# Shaping a nanobody against a Poribacteria histidine phosphatase

The starting design is a nanobody that sits with its CDR3 against a pocket in a histidine phosphatase family protein from a Poribacteria bacterium. All structures and outcomes here come from computation rather than experiment.

Target sequence: MVFTFHACFRYELISFTWRKSTTMELYLIRHGQSTNNEGTRPRVADPPLTDIGVEQARWVGESLKDEGITRLYASPMLRTLQTARMISDSINLPPHIFVGLHEWGGIWEARGDGTAVQLPGLNRAGMREVCSDVVLSEDVTDQGWWFHEGFAGDIEGMAELSHENGLAFIAHLMEHHGDTEERVAAVSHGGSGGSLISAFFGLPPDVGYSRFTHNNTGVSKLSFTSERKQLLCLNRISHLPPEAITS

Starting nanobody: EVQLQASGGGFVQPGGSLRLSCAASGSTFSLFGMGWFRQAPGKEREFVSAIKPDGGGESYYADSVKGRFTISRDNSKNTVYLQMNSLRAEDTATYYCAPLNKDGDALPLKYWGQGTQVTVSS

Structure prediction before any mutation:
Amino acid sequence: MVFTFHACFRYELISFTWRKSTTMELYLIRHGQSTNNEGTRPRVADPPLTDIGVEQARWVGESLKDEGITRLYASPMLRTLQTARMISDSINLPPHIFVGLHEWGGIWEARGDGTAVQLPGLNRAGMREVCSDVVLSEDVTDQGWWFHEGFAGDIEGMAELSHENGLAFIAHLMEHHGDTEERVAAVSHGGSGGSLISAFFGLPPDVGYSRFTHNNTGVSKLSFTSERKQLLCLNRISHLPPEAITS
Amino acid sequence: EVQLQASGGGFVQPGGSLRLSCAASGSTFSLFGMGWFRQAPGKEREFVSAIKPDGGGESYYADSVKGRFTISRDNSKNTVYLQMNSLRAEDTATYYCAPLNKDGDALPLKYWGQGTQVTVSS
């Protein structure tokens, strides 16, 4: 009958319209506690995880294993690669290095005269020693990954670079995952992770560093559609027992 | 761009007190924790104290100054203070301030400033 046809047609059109929008999700994860986070002195240029940091990484990995993650990205820094390895063990995906996920300032070492010297970071062989199935990008070389000309500890420049890298990562995600319903994970840092969230929402370069904070292995979720960007959660730490919460 | 100015140093007798100030300019400075560092002639720069960016948050002290020094922050003035009590000869040094990253380390600043001299002698 005509009435039944109109009701069915309306429901199908409404349902179809609501289901046309595809949504990918980004799980943004800060690395586990590093030896520099713990307050160990002197500072190490590319610190490893502490024992607690390894346990935090194991727990966050277990919390993700049934989430349907289809790609794992990681910053090129030792602490993020070690965290990503523990996650990889739980979700059975190799980490893909994205160099732009690195922390503000890159790899550097303080000298006794108060100056800073940039260092190249892990090279390809070094990353494979940490995680044998890591997928390396071309900008990770046999000499390392950090070769910024003229870097001299300019805080404004660090903020701008981190923002630009965040935009580049978002563009990468849109190119490779944008019209999908994939759930993607990325292991990053407290500073660059906040910058990424700021870039995602079109906020100024320096806003996210202080406003979007993460504990070690804190998880944030971002939702991507053609019409909508959302922060679904910030700094989820439910995988951690209270005594293992660090920042 | 962040510019740092440490001040409040001077000559003081053992057992005396001094209050150091570190005033910051620039919008990005307020994003970071702050640390005090010191360097005696011929020695390496050493950590003294740190405070988180929220001002009322956690503070940290080197063992050599615990109980004698107090760090504080006035967010309305973008200024960090170091109250130094019960001063000793070994506290003699040039004192510097620096912003800290989320890992608690001084950022790799090109300019730490000239610092402020503290001299403890009778």

Residues are numbered sequentially along each chain, not by an antibody scheme. In CDR3, Asp103 forms salt bridges with the target's Arg30 and Arg79, Lys102 lies against target Gly190 and Tyr209, and Asp105 hydrogen-bonds to target Asn36. Further along, Leu107 and Pro108 cover a hydrophobic surface that includes target Trp108, Ile155 and Met158. From CDR1, Leu31 and Phe32 lean on target Tyr209.

## 1. D103E

The first candidate adds a methylene to binder Asp103, the acid paired with target Arg30 and Arg79. It is predicted to bind more tightly and becomes the running best.

The glutamate keeps the Arg30 salt bridge and hydrogen-bonds to target His31, Asn37 and the Gly190 backbone. Its extra reach probably seats the carboxylate better among these donors, despite the like charge of the target's own Glu103 nearby.

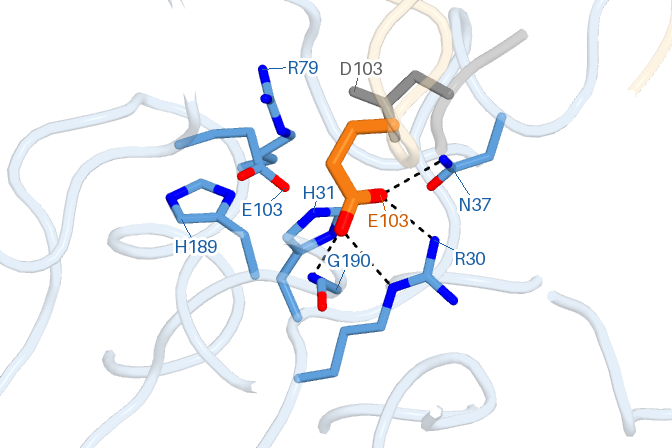
D103E, with the old side chain in gray, the new one in orange, and target residues including Arg30, His31, Asn37 and Arg79 in blue. Throughout, dashed lines are the polar contacts of just the one model drawn; the text goes by what most predictions agree on, which may be fewer bonds.

## 2. K102Y

Binder Lys102 rests on target Gly190, Gly191 and Tyr209, and hydrogen-bonds with the last. With tyrosine here, the nanobody is predicted to bind more tightly, so the change is carried forward.

Tyr102 touches the same residues without those hydrogen bonds. A flat ring may suit the exposed glycine backbone, and removing a positive charge near target Arg30 could also help.

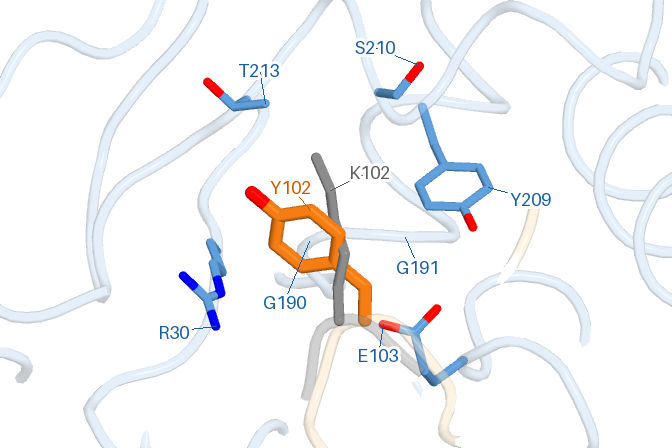
K102Y beside target Arg30, Gly190, Gly191 and Tyr209.

## 3. T28V+G104D

In CDR1, Thr28 contacts target Glu156, while in CDR3 the Gly104 backbone hydrogen-bonds to target Arg43. Changing both gives a candidate predicted to bind far more weakly, and neither change is kept.

Val28 only grazes Glu156. Asp104 gains a salt bridge to target Arg79 but loses the Arg43 bond. The loop may need glycine's backbone freedom, though the effects of the two changes cannot be separated.

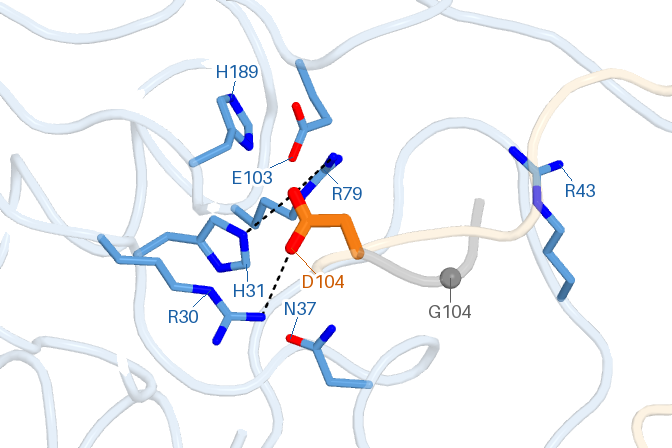
G104D among target Arg30, Asn37, Arg43 and Arg79.

## 4. E103D

Aspartate returns in place of binder Glu103, which engages target Arg30, His31, Asn37 and Gly190. Now that Tyr102 is alongside, this is predicted to bind far more weakly than the running best, and glutamate stays.

Asp103 bridges to both Arg30 and Arg79 of the target but lacks the side-chain hydrogen bond to Asn37. Placement of the carboxylate seems to matter more than an added salt bridge.

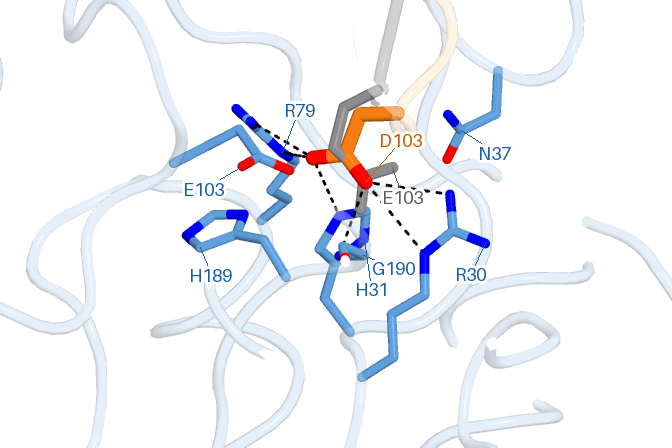
E103D with target Arg30, His31, Asn37, Arg79 and His189.

## 5. Y102S

Serine replaces the binder ring that covers target Gly190, Gly191 and Tyr209. The prediction is for much weaker binding, so the tyrosine remains.

Ser102 finds hydrogen bonds with target Arg30, Glu103 and Gly191, yet no longer reaches Tyr209. These polar contacts apparently cannot make up for the lost packing.

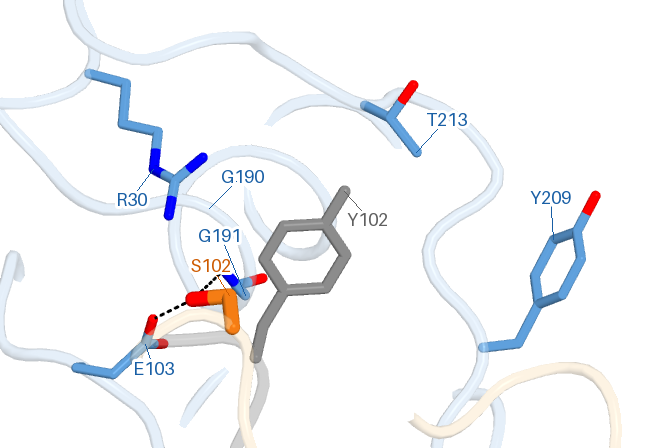
Y102S near target Glu103, Gly190, Gly191 and Tyr209.

## 6. E103A

This change removes the binder carboxylate that links target Arg30, His31, Asn37 and Gly190. The candidate is predicted to bind far more weakly and is set aside.

Its placement on the target is too uncertain to read contacts from. A methyl group can replace neither the charge nor the hydrogen bonds, which suggests that the glutamate is an anchor.

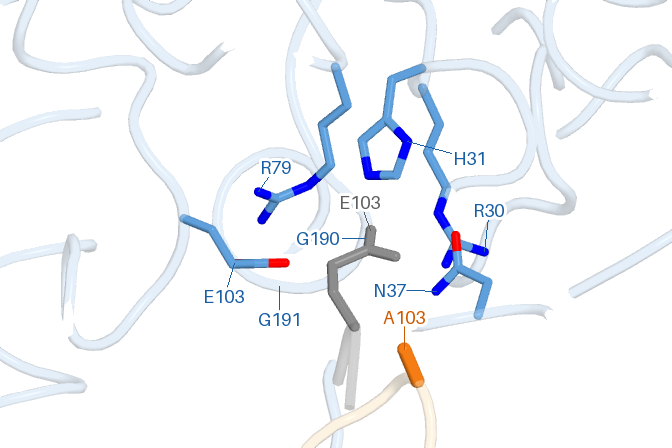
E103A with target Arg30, His31, Asn37 and Arg79.

## 7. L109N

Binder Leu109 only brushes target Gly114, Ala116 and Gly153. The asparagine version is predicted to bind about as tightly, leaving the running best unchanged.

Asn109 makes no lasting contact with the target, so the leucine probably contributes little to the interface.

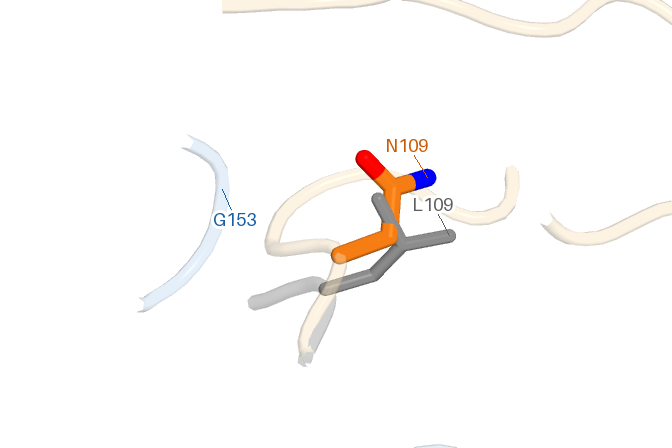
L109N near target Gly153.

## 8. P108V

Binder Pro108 nestles against target Trp108, Ala152 and Met158. With valine in its place, the design is predicted to bind much more weakly, and proline is retained.

No reliable binding geometry emerges. Valine is also small and hydrophobic, so the missing ingredient is likely the shape of the proline ring or its restraint on the backbone.

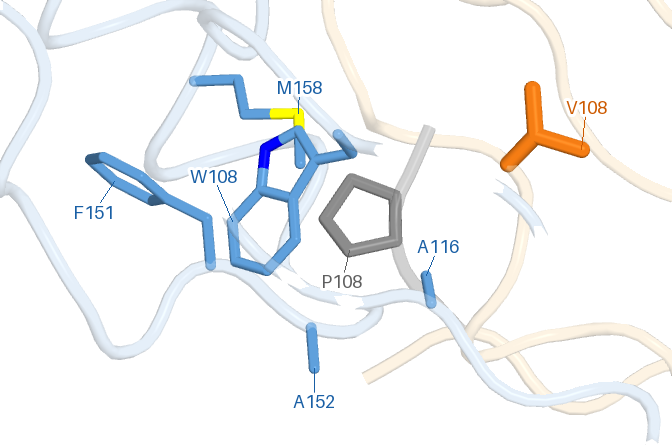
P108V laid onto the earlier design's pose, with target Trp108, Ala152 and Met158.

## 9. E58N+A106I

Glu58 in CDR2 hydrogen-bonds to the target's last residue, Ser247, and Ala106 in CDR3 skims target Trp108 and Ala110. This candidate is predicted to bind more tightly, and both changes enter the running best.

Asn58 keeps the Ser247 bond, Ile106 lies against target Arg43, and binder Leu107 regains contact with target Ile155. Isoleucine may benefit from the arginine's aliphatic stem, while asparagine may ease repulsion near the target's C-terminus. Neither is tested alone, so the credit belongs to the pair.

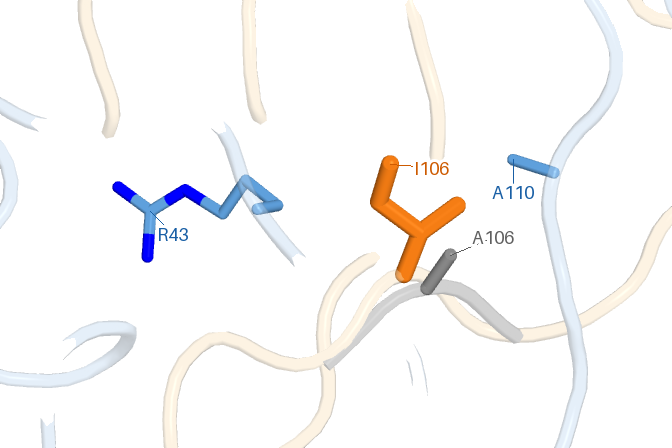
A106I with target Arg43 and Ala110.

## 10. Y102T

Binder Tyr102, now touching target Arg30 as well as Gly190, Gly191 and Tyr209, becomes threonine. Predicted binding is far weaker, and the running best stands.

Thr102 reaches only Gly190. As with serine, a short hydroxyl-bearing side chain seems unable to span the surface to Tyr209.

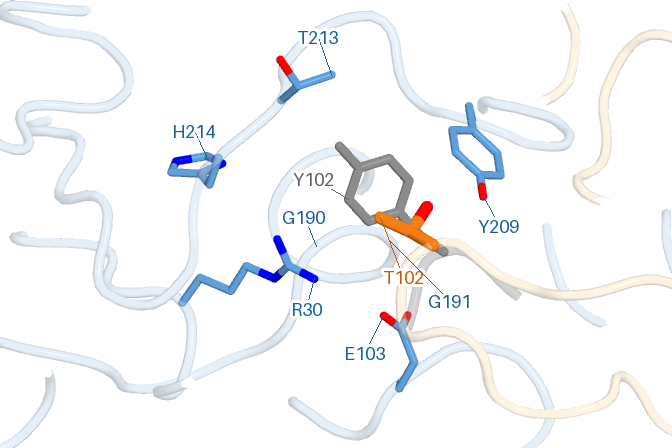
Y102T among target Arg30, Gly190, Gly191 and Tyr209.

## 11. E103Q+D105Y

Two binder acids change together: Glu103, paired with target Arg30, and Asp105, which hydrogen-bonds to target Asn36 and forms a salt bridge with Arg79. The result is predicted to bind far more weakly and is dropped.

The complex cannot be modelled with confidence. Removing negative charge from an arginine-lined pocket is a plausible cause, but so is tyrosine's bulk, and the pair does not show which change matters more.

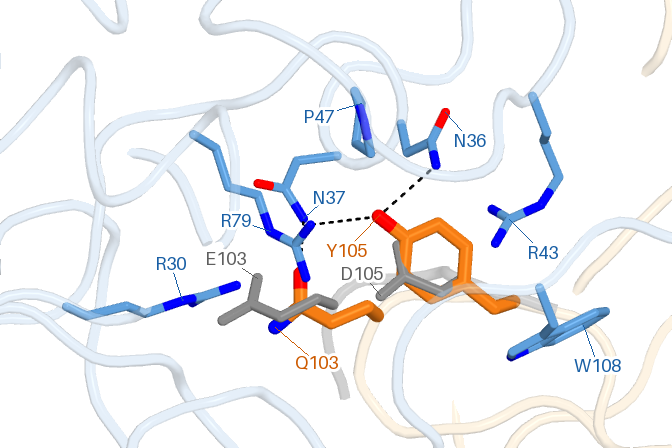
E103Q+D105Y with target Arg30, Asn36, Asn37 and Arg79.

## 12. L107F

Phenylalanine takes the place of binder Leu107, which sits against target Ile155. This candidate is predicted to bind more weakly, so leucine stays.

Phe107 touches more of the target, adding Trp104, Gly105 and Met158, while binder Asn101 loses contact with target Glu103. The contacts do not readily explain the decline; perhaps the larger ring nudges the loop out of position.

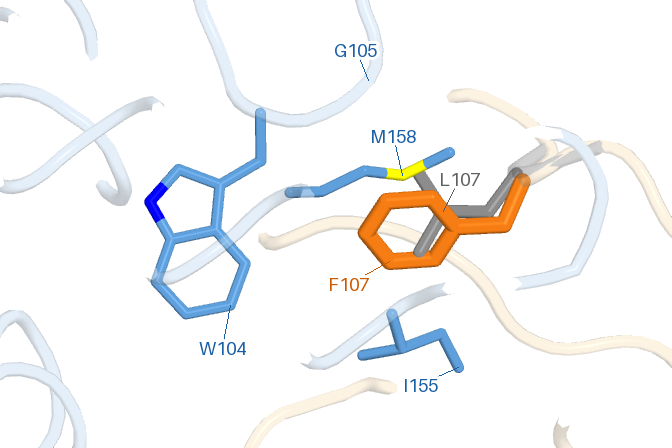
L107F against target Trp104, Gly105, Ile155 and Met158.

## 13. L109I

Binder Leu109, in glancing contact with target Ala116, Ala152 and Gly153, is exchanged for its isomer. Predicted binding is essentially unchanged, and the running best keeps leucine.

Ile109 just reaches Gly153. Taken with the asparagine result, this points to a tolerant position at the rim of the interface.

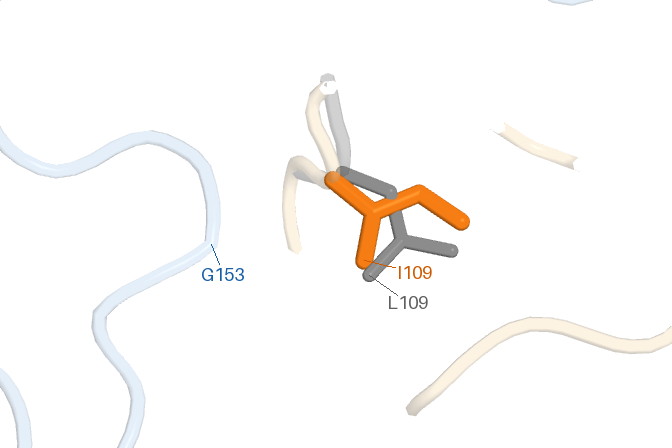
L109I beside target Gly153.

## 14. Y102E+E103D

Here the changes fall on binder Tyr102, which lies across target Arg30, Gly190, Gly191 and Tyr209, and its neighbour Glu103, bonded to target Arg30, His31 and Asn37. The candidate is predicted to bind more weakly and is not carried forward.

Glu102 still contacts Gly190 and Tyr209 and adds a hydrogen bond to the backbone of target Ser210. Asp103 again lacks the side-chain bond to Asn37. The loss is milder than for E103D alone, but the running best has changed since then, so Glu102 cannot be assumed to compensate.

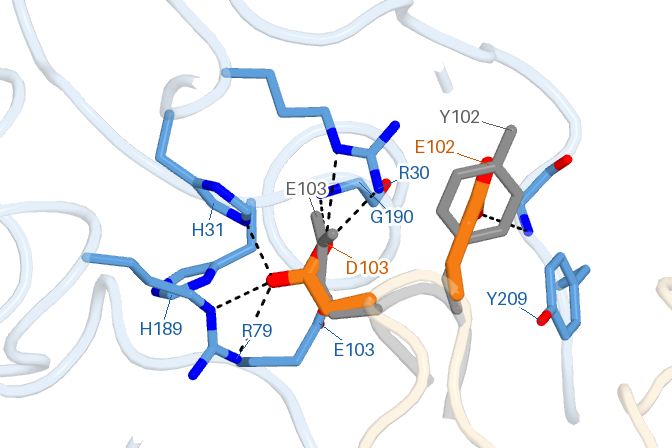
Y102E+E103D with target Arg30, His31, Arg79, Tyr209 and Ser210.

## 15. P108I

Binder Pro108 contacts target Trp108, Ala152 and Met158 and shares a backbone hydrogen bond with Gly153. Substituting isoleucine gives a design predicted to bind far more weakly, and proline is kept.

As with valine, no dependable pose is found. A larger hydrophobic side chain does no better, which strengthens the inference that the loop relies on proline's geometry.

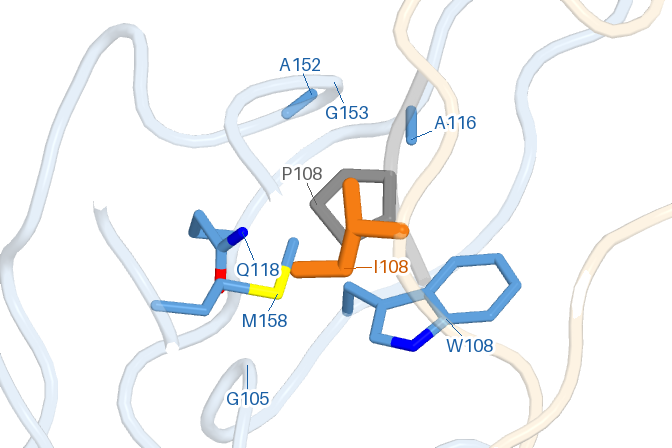
P108I near target Trp108, Ala152, Gly153 and Met158.

## 16. T28R

Back in CDR1, Thr28 rests against target Ile155 and Glu156. The arginine candidate is predicted to bind more tightly and takes over as the running best.

Arg28 reaches target Asp206 to form a salt bridge, while its backbone hydrogen-bonds to Glu156. A long, positive side chain probably complements this acidic patch in a way that threonine and valine cannot.

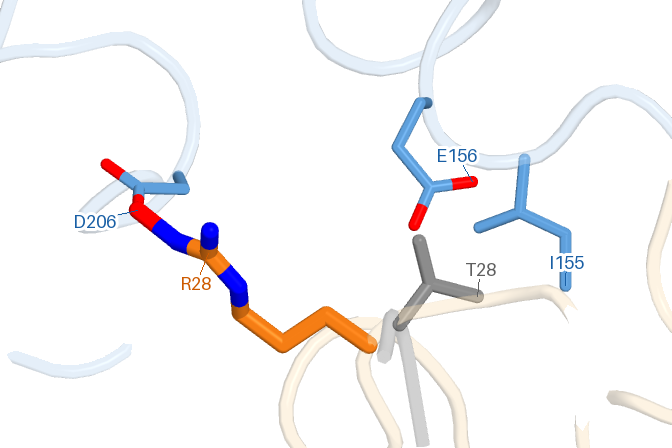
T28R with target Ile155, Glu156 and Asp206.

## 17. P53G+Y102K

Pro53 in CDR2 touches target Tyr209, and Tyr102 in CDR3 contacts target Arg30, Gly190, Tyr209 and Thr213. With glycine and the original lysine, the nanobody is predicted to bind more weakly, so neither change is adopted.

Gly53 has no stable contact with the target, while Lys102 recovers its hydrogen bonds to Tyr209. The result agrees with the earlier preference for tyrosine, though losing the proline may contribute too.

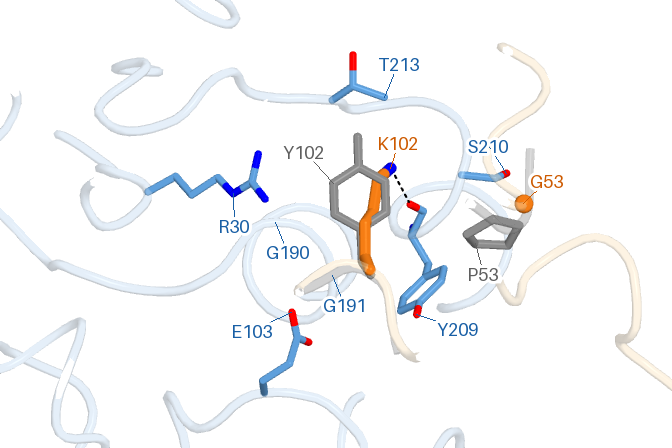
Close-up for P53G+Y102K, with target Arg30, Gly190, Tyr209 and Thr213.

## The final design and what the target wants

The best design overall is candidate 16, carrying T28R+E58N+K102Y+D103E+A106I. It is predicted to bind far more tightly than the starting nanobody, and its interface is modelled with confidence.

Final nanobody: EVQLQASGGGFVQPGGSLRLSCAASGSRFSLFGMGWFRQAPGKEREFVSAIKPDGGGNSYYADSVKGRFTISRDNSKNTVYLQMNSLRAEDTATYYCAPLNYEGDILPLKYWGQGTQVTVSS

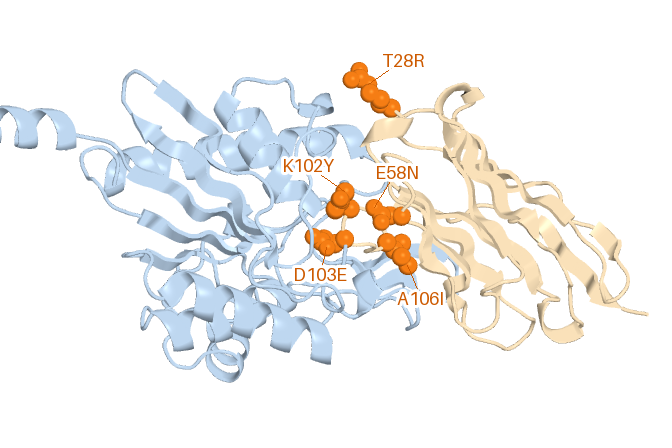
The whole final complex, with the target in pale blue, the binder in pale orange, and side chains that differ from the start as orange spheres.

The predictions favor an interface carried by CDR3. At binder position 103 they favor glutamate, which pairs with target Arg30 while reaching His31 and Asn37. At 102 they favor tyrosine, broad enough to span target Gly190 and Tyr209, and at 108 proline, seated against target Trp108 and Met158. Binder Gly104 and Asp105 seem worth keeping, although each was changed only alongside another residue.

Around that core, the predictions favor arginine at binder position 28 to meet target Asp206, leucine at 107, and the combination of Asn58 with Ile106. Position 109 accepts either replacement tried. They disfavor shortening or removing the acid at 103, small polar residues at 102, branched replacements for the proline at 108, and phenylalanine at 107. Extra contacts alone are a poor guide here, since several candidates add a salt bridge, hydrogen bonds or packing and are still predicted to bind more weakly.